# A nanobody against aspartate 1-decarboxylase

The starting design was a nanobody (VHH) modeled against aspartate 1-decarboxylase from a candidate-phyla bacterium. Every structure and binding effect described here was inferred by computation, and none was observed in an experiment.

Target sequence: MQKIILNSKIHRMLVTNKNINYEGSIEIDKEILDLSNIHEGEMVQVVNLNTGERFETYTIAGKPGSRVCALNGGAARKGEIGDLLLIMSYCIIDLDKIETHKPTILIMGEGNEVKAKK

Starting binder: QVQLVESGGGLVQAGGSLRLSCAASGSIFGIEAMGWYRQAPGKERELVAAIFSGGRTYYADSVKGRFTISRDNAKNTVYLQMNSLKPEDTAVYYCNFKALRRVGGSERPVDYWGKGTPVTVSS

The predicted pose of the binder on its target:
């Protein structure tokens, strides 16, 4: 038996950019993706903490060190510059692995500085 | 209770300039961004410019090179200098502070909005 379980969570990611003319995605600084154990192209669930909007999209890697979080295409209608996001990825694991599974949790600080990794 | 008060709007001829100000009447915790939105009749509200707590700025393509956002952190005030104004800039302009509120030991995002200041650019 397999379960869908939290793989990674980025808490309080600040929206820095919007690009309505790009294909729908969320663009995230490559260094932040690496620290959060989220890979480019991975499906994520996004919650806009300012508005309560929820949506799914895929990630694309932004310039490393840029601290970018861009809402592209249709995702641009789900938030505004300066909104804070919760970004979650999920994985499928065997039931007998659940007790040893530990999701990656990244807590963002001012300007998308990484404040903590758990 | 926090209130945002805009000023500096009005009627101006095309090619002219206006400077908008927005000040908070109270303490605001955890400001992440301050910005200006505008809404013309029959249109959706759109972001014009934003300034982040670290000083980075963002501008909509339609205003780049003409508008400048700035702030005075000591006064919790944000400004929008609008130059080379066009009739298409006619709208009600709203300021917005994106900040945090402490609720039961946690911090949650909160938006503060001004009531808006009308700007009319005549041809």
């Amino acid at each position: 038996m397999q379960k869908i379980i939290l793989n990674s969570k980025i808490h309080r990611m600040l929206v820095t950019n919007k690009n309505i003319n790009y294909e729908g995605s969320i663009e995230i600084d490559k260094e932040i993706l690496d620290l959060s154990n989220i890979h480019e192209g991975e499906m994520v669930q996004v919650v806009n903490l300012n508005t309560g909007e929820r949506f799914e999209t895929y990630t694309i890697a932004g310039k490393p060190g840029s601290r970018v979080c861009a809402l592209n295409g249709g995702a641009a209608r789900k938030g505004e510059i300066g909104d804070l996001l919760l970004i979650m990825s999920y994985c499928i694991i065997d039931l007998d692995k659940i007790e040893t599974h530990k999701p990656t949790i990244l807590i963002m600080g001012e300007g998308n500085e990484v404040k903590a990794k758990k | 209770q926090v209130q945002l008060v805009e000023s500096g709007g009005g009627l101006v001829q095309a090619g002219g300039s206006l400077r908008l100000s927005c000040a908070a009447s109270g303490s605001i915790f955890g400001i992440e961004a301050m910005g200006w939105y505008r809404q013309a009749p029959g249109k959706e509200r759109e972001l014009v410019a934003a300034i982040f707590s670290g000083g980075r700025t963002y501008y909509a393509d339609s205003v780049k090179g003409r508008f400048t956002i700035s702030r005075d952190n000591a006064k919790n005030t944000v400004y929008l200098q609008m130059n080379s104004l066009k009739p298409e800039d006619t709208a009600v302009y709203y300021c917005n502070f994106k900040a945090l509120r402490r609720v039961g030991g946690s911090e949650r995002p909160v938006d503060y909005w001004g009531k808006g200041t009308p700007v009319t650019v005549s041809s």

Residues are numbered sequentially along each chain, without an antibody numbering scheme. The binder's framework L47 and CDR2 residues F52 and Y58 gathered around target I81, while its S53 hydrogen-bonded to target E110. From CDR3, K98 formed a salt bridge with target D83, L100 lay against target R12, P109 against target L49 and N50, and D111 hydrogen-bonded to N50. Binder E32 and E107 both paired with R12, and binder E44 with target R77.

Each step made one or more replacements in the parent, the best design up to that point, and was compared with it.

## CDR2 and CDR3 around target I81, N50 and E110

Step 1 made A33R+Y58Q. In the binder, A33 of CDR1 grazed target G82, and Y58 rested on I81. The predicted effect on the binder's hold was a much looser grip. No reliable pose emerged, so the parent stayed. Arginine may have been too large, or glutamine a poor substitute for a ring against a hydrophobic side chain; the two effects could not be separated.

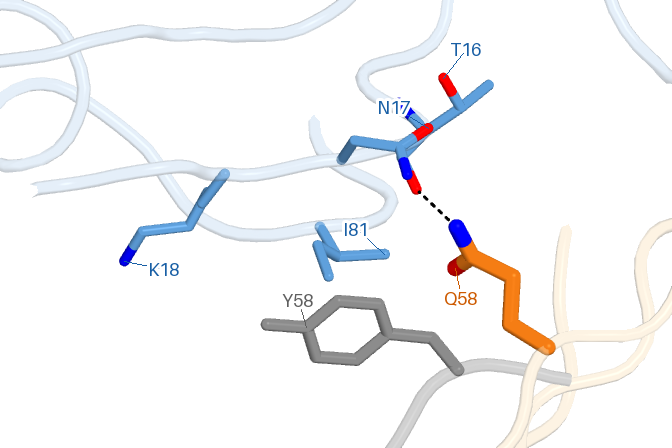
Binder Y58Q near target T16, N17, K18 and I81, with the old side chain gray, the new one orange and target residues blue. Dashes in these pictures mark polar contacts in a single prediction; some don't hold up in repeat predictions, and the text doesn't count them.

Step 2 made R56P+D111E. R56, in CDR2, brushed target T16 and S66, while D111 bonded to N50 close to the like-charged D83. With these replacements, the target was predicted to find the binder a far looser partner. The model settled on no convincing pose. Proline restricts the backbone and glutamate carries its charge farther out, so either could have upset the fit.

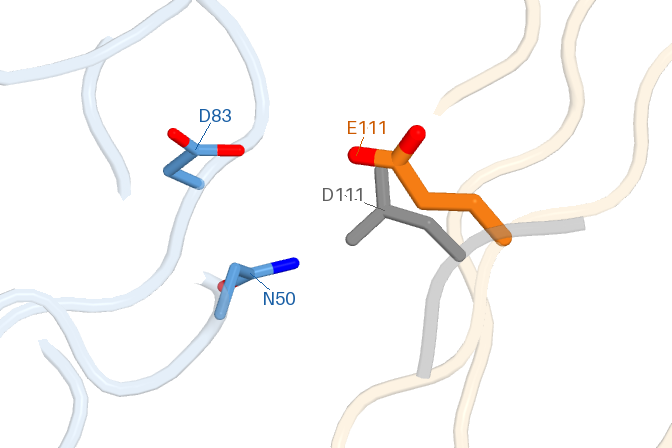
Binder D111E beside target N50 and D83.

Step 3 made A50F+S53Y in CDR2, where A50 lightly touched target I81 and S53 bonded to E110. The pair was a large predicted loss for binding. Its placement on the target was uncertain. Both replacements put a ring where a small side chain had been, making crowding a plausible cause.

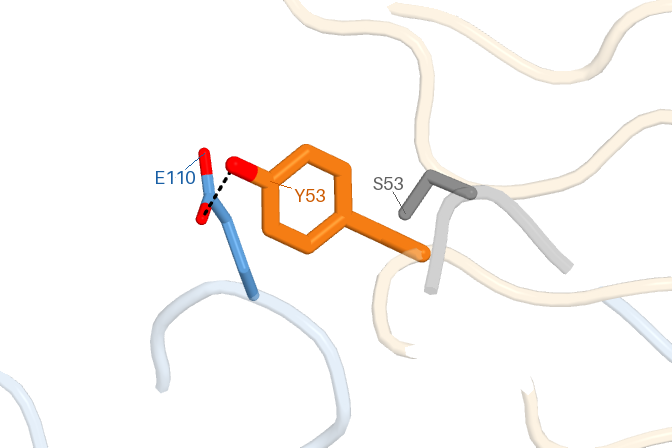
Binder S53Y beside target E110.

Step 4 made A50T+Y58W, changing a residue that skimmed target I81 and another that lay firmly against it. Modeling suggested that this greatly loosened binding relative to the parent. There was no dependable pose to inspect. Both side chains grew, and the space around I81 may not have accommodated one or both.

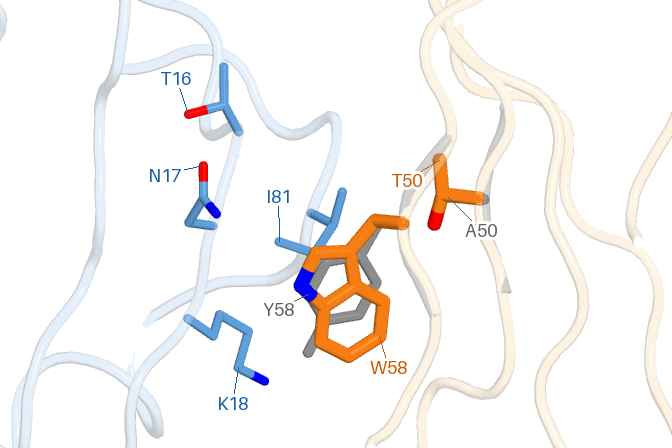
Binder A50T+Y58W laid onto the parent's pose, with target T16, N17, K18 and I81.

Step 5 made K98I+L100Q+D111N in CDR3. K98 lay along target I81, G82 and D83 and paired with D83's charge, L100 touched R12, and D111 bonded to N50. The combination was computed to be strongly unfavorable for binding. No trustworthy pose resulted. Isoleucine cannot form lysine's salt bridge, which offers one explanation, though no replacement could be singled out.

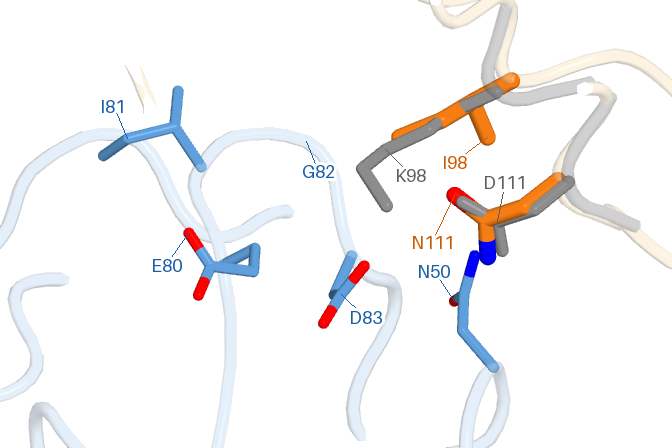
Binder K98I+D111N laid onto the parent's pose, with target N50, E80, I81, G82 and D83.

Step 6 made S53D+G54R. Binder S53 hydrogen-bonded to target E110, which G54 only just reached. The modeled hold on the target became far looser. The pose was unresolved. Aspartate could have repelled E110, and giving up glycine could have strained the CDR2 turn.

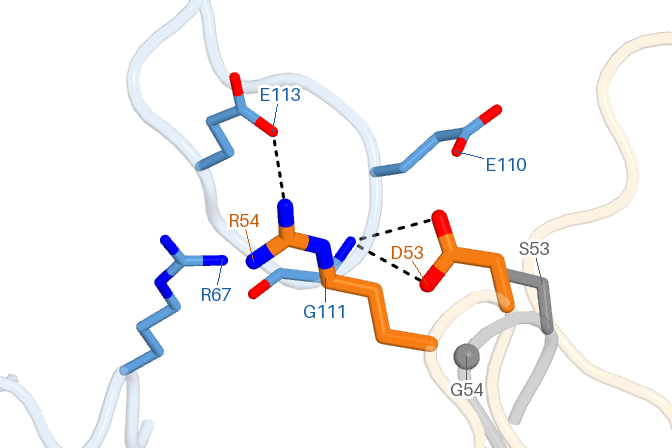
Binder S53D+G54R near target R67, E110, G111 and E113.

## The CDR2 edge by target T16

Step 7 made R56S alone, at the binder position that brushed target T16 and S66. The target was expected to find this variant a much looser partner. It had no credible pose, and the starting design remained the parent. Such light contacts did not explain so large an effect, although arginine's length or positive charge may have mattered.

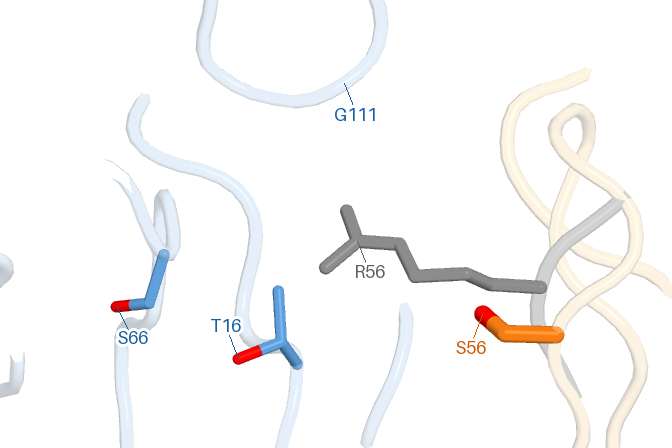
Binder R56S near target T16, S66 and G111.

Step 8 made R56K+R108W. R56 had its light contacts with target T16 and S66, and R108, in CDR3, had no consistent partner. Together they were a predicted gain for binding, and the variant became the parent. K56 made no lasting contact, while W108 grazed target R12 and L49. These contacts hardly explained the gain, and neither replacement could take the credit. Unlike serine, lysine did preserve a long, positive side chain.

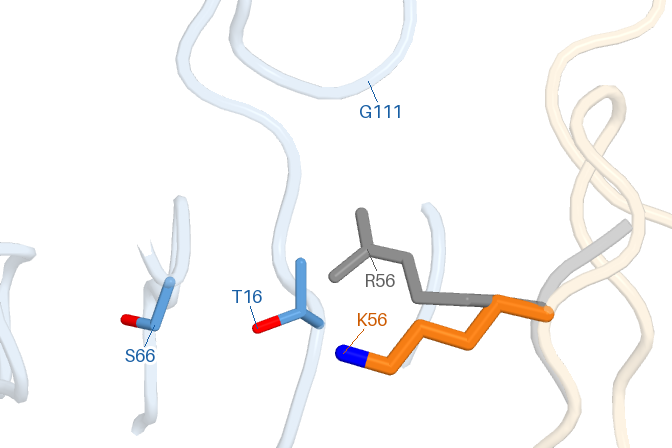
Binder R56K near target T16, S66 and G111.

Step 9 made F52L, replacing a CDR2 ring that lay on target L14, T16 and I81. The modeled complex suggested tighter binding than the parent's, and L52 was carried forward. Leucine kept T16 and I81 but gave up L14, and binder S53 lost its bond to E110. The contacts alone did not account for the improvement; perhaps the smaller hydrophobic side chain let the loop sit more comfortably.

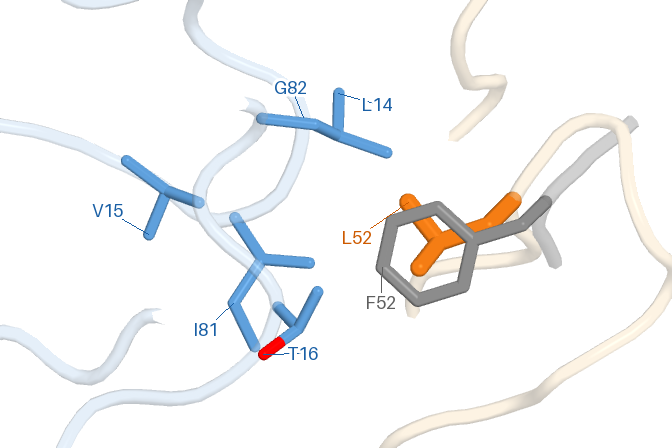
Binder F52L among target L14, V15, T16, I81 and G82.

## The face spanning target R12, L14, N50 and L84

Step 10 made E32R in CDR1. In this parent, E32 no longer paired with target R12 and merely skimmed L14, G82 and L84. The replacement was predicted to be roughly neutral for binding and was not kept. R32 sat near the like-charged R12. That reversing the charge mattered so little suggested that E32's charge was contributing little.

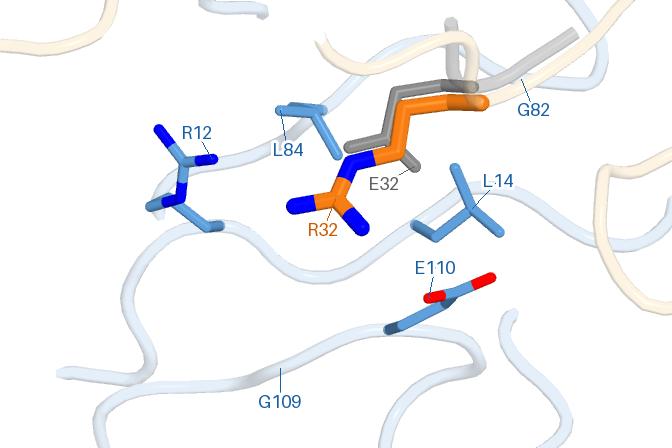
Binder E32R near target R12, L14, G82, L84 and E110.

Step 11 made D111L, replacing the binder aspartate that bonded to target N50 and lay near D83. The computed hold was much looser, and the parent stayed. Leucine only grazed N50, and binder Y37 lost its packing on target E80. New contacts from binder S53 to E110 and K98 to the I81 backbone did not compensate. The N50 hydrogen bond was probably worth more than relief from charge repulsion, consistent with the poor predictions whenever D111 was replaced.

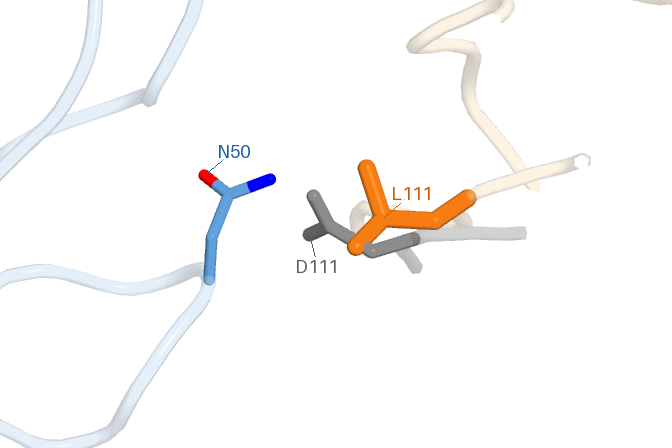
Binder D111L beside target N50.

Step 12 made E32Y+L52F+D111T. E32 skimmed target L14, G82 and L84, L52 rested on T16 and I81, and D111 bonded to N50. The target was predicted to find this a far looser partner, so it was set aside.

Y32 packed against L14 and L84 and hydrogen-bonded to N50 and the G82 backbone. F52 lay on L14, I81 and G82, and binder S53 and G54 bonded to E110. However, T111 scarcely reached N50, and binder K98 lost its salt bridge to D83. Those losses may have outweighed the additions, but the blame could not be assigned to one replacement.

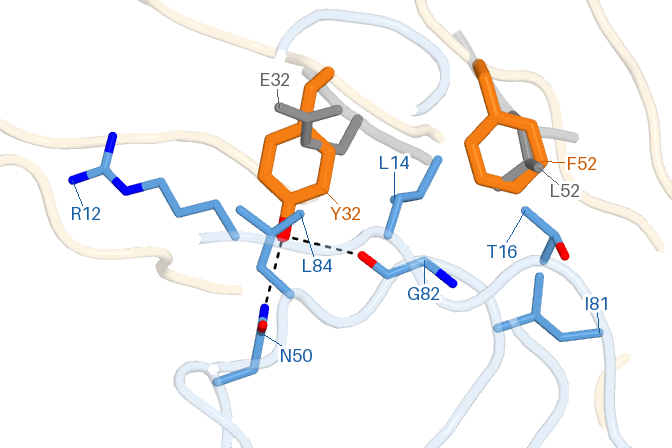
Binder E32Y+L52F with target R12, L14, T16, N50, I81, G82 and L84.

Step 13 made G30N+K56R. G30, in CDR1, had no regular target contact, and K56 by now brushed T16 and N17. The pair was essentially binding-neutral in the prediction and was not adopted. N30 stayed clear of the target. R56 packed on T16 and bonded to the S66 backbone, and binder S53 packed on E110. Extra contacts thus brought no evident benefit, and either long, basic residue seemed acceptable at binder position 56.

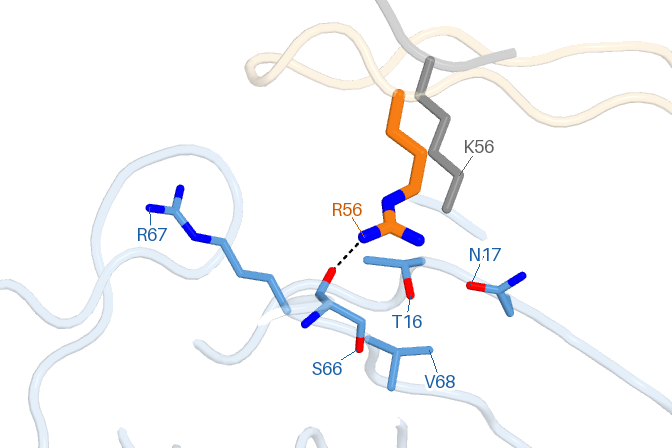
Binder K56R near target T16, N17, S66, R67 and V68.

Step 14 made L100Q, where the binder's leucine now lightly touched target R12 and L84. The modeled complex suggested little change in binding, and the parent was retained. Q100 hydrogen-bonded to R12, but binder E107 lost its salt bridge to the same arginine. One polar interaction apparently traded for another.

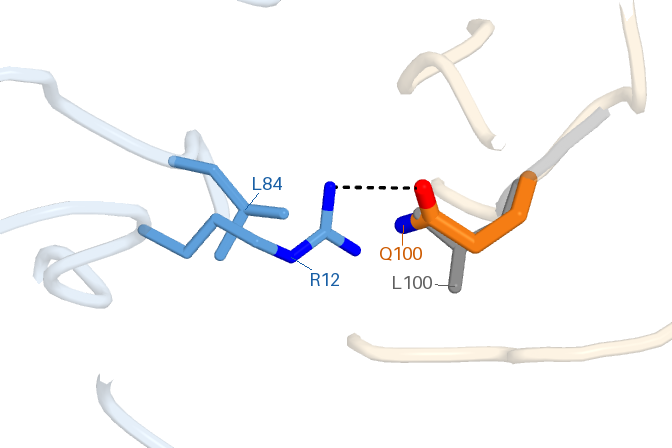
Binder L100Q beside target R12 and L84.

Step 15 made G30N+E32F+K56R. G30 had no regular partner, E32 skimmed target L14, G82 and L84, and K56 brushed T16 and N17. The combination was predicted to be favorable for binding and became the parent.

F32 packed against L14 and L84. N30 and R56 behaved as in step 13, while binder S53 packed on E110 and hydrogen-bonded to the target G111 backbone. Since G30N+K56R alone had been neutral, the gain pointed to E32F, whose nonpolar ring probably suited the leucines better than a charged side chain.

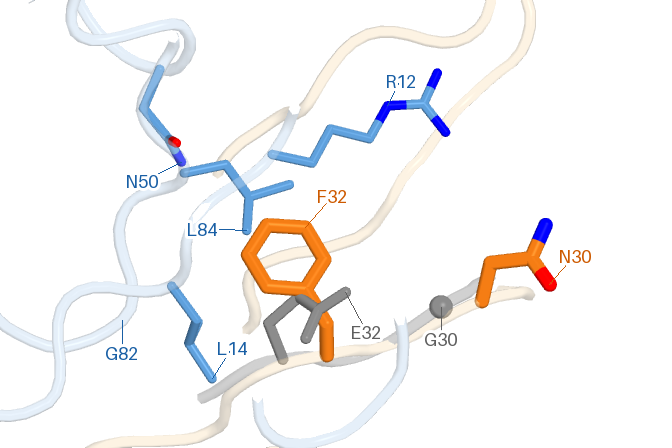
Binder E32F+G30N with target R12, L14, N50, G82 and L84.

Step 16 made F32W, replacing the ring that lay on target L14 and L84. The predicted hold was looser, and F32 was kept. Tryptophan retained L84 but left L14 for G109 and E110. Binder S53 lost its backbone-to-backbone bond with G111, and L100 its packing on L84. The larger ring seemed to fit poorly and disturb its neighbors.

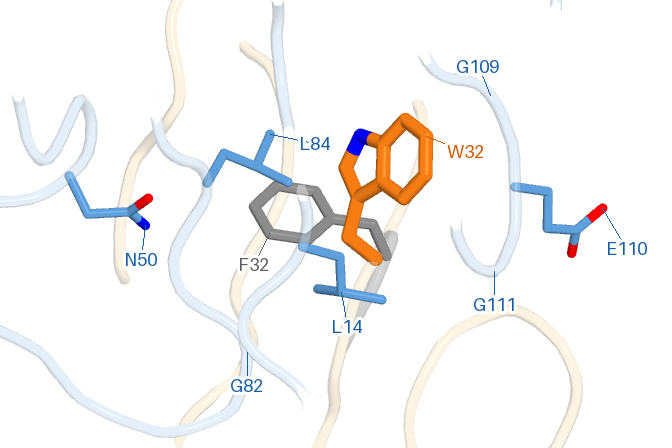
Binder F32W with target L14, N50, G82, L84, G109, E110 and G111.

## The whole interface

The best design came from step 15 and differed from the start by G30N+E32F+F52L+R108W, with position 56 back to arginine. Its interface was modeled with confidence, and its predicted binding was far better than the starting design's.

Final binder: QVQLVESGGGLVQAGGSLRLSCAASGSIFNIFAMGWYRQAPGKERELVAAILSGGRTYYADSVKGRFTISRDNAKNTVYLQMNSLKPEDTAVYYCNFKALRRVGGSEWPVDYWGKGTPVTVSS

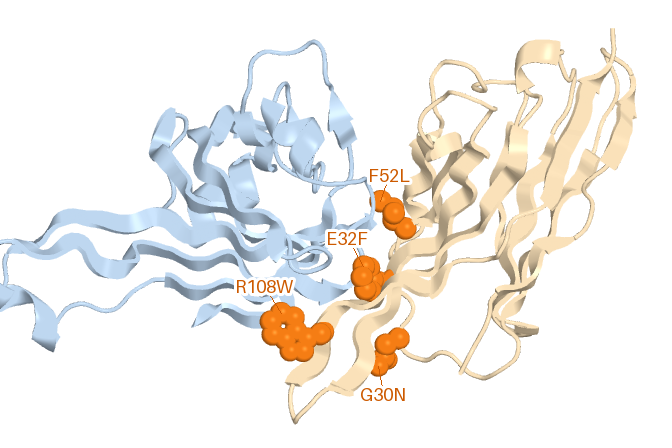
The final complex, with the target pale blue, the binder pale orange and side chains that differ from the start as orange spheres.

The predictions favored medium-sized hydrophobic side chains on the target's nonpolar patch: binder F32 on L14 and L84, and L52 on L14, T16 and I81. Binder L47 and Y58 completed the packing around I81, and Y37 lay on E80.

Around that patch, they favored aspartate at binder position 111 for target N50 and a long, basic residue at 56 near T16. The best design also kept K98 paired with target D83, E107 with R12, and a small serine at 53 by E110 and G111, though none of these was replaced alone. Binder position 100 tolerated leucine or glutamine.

The predictions argued against tryptophan at binder position 32, serine at 56 and loss of D111. Less certainly, because those replacements came in combinations, they discouraged enlarging A33, A50, S53 or G54, or replacing Y58 or K98.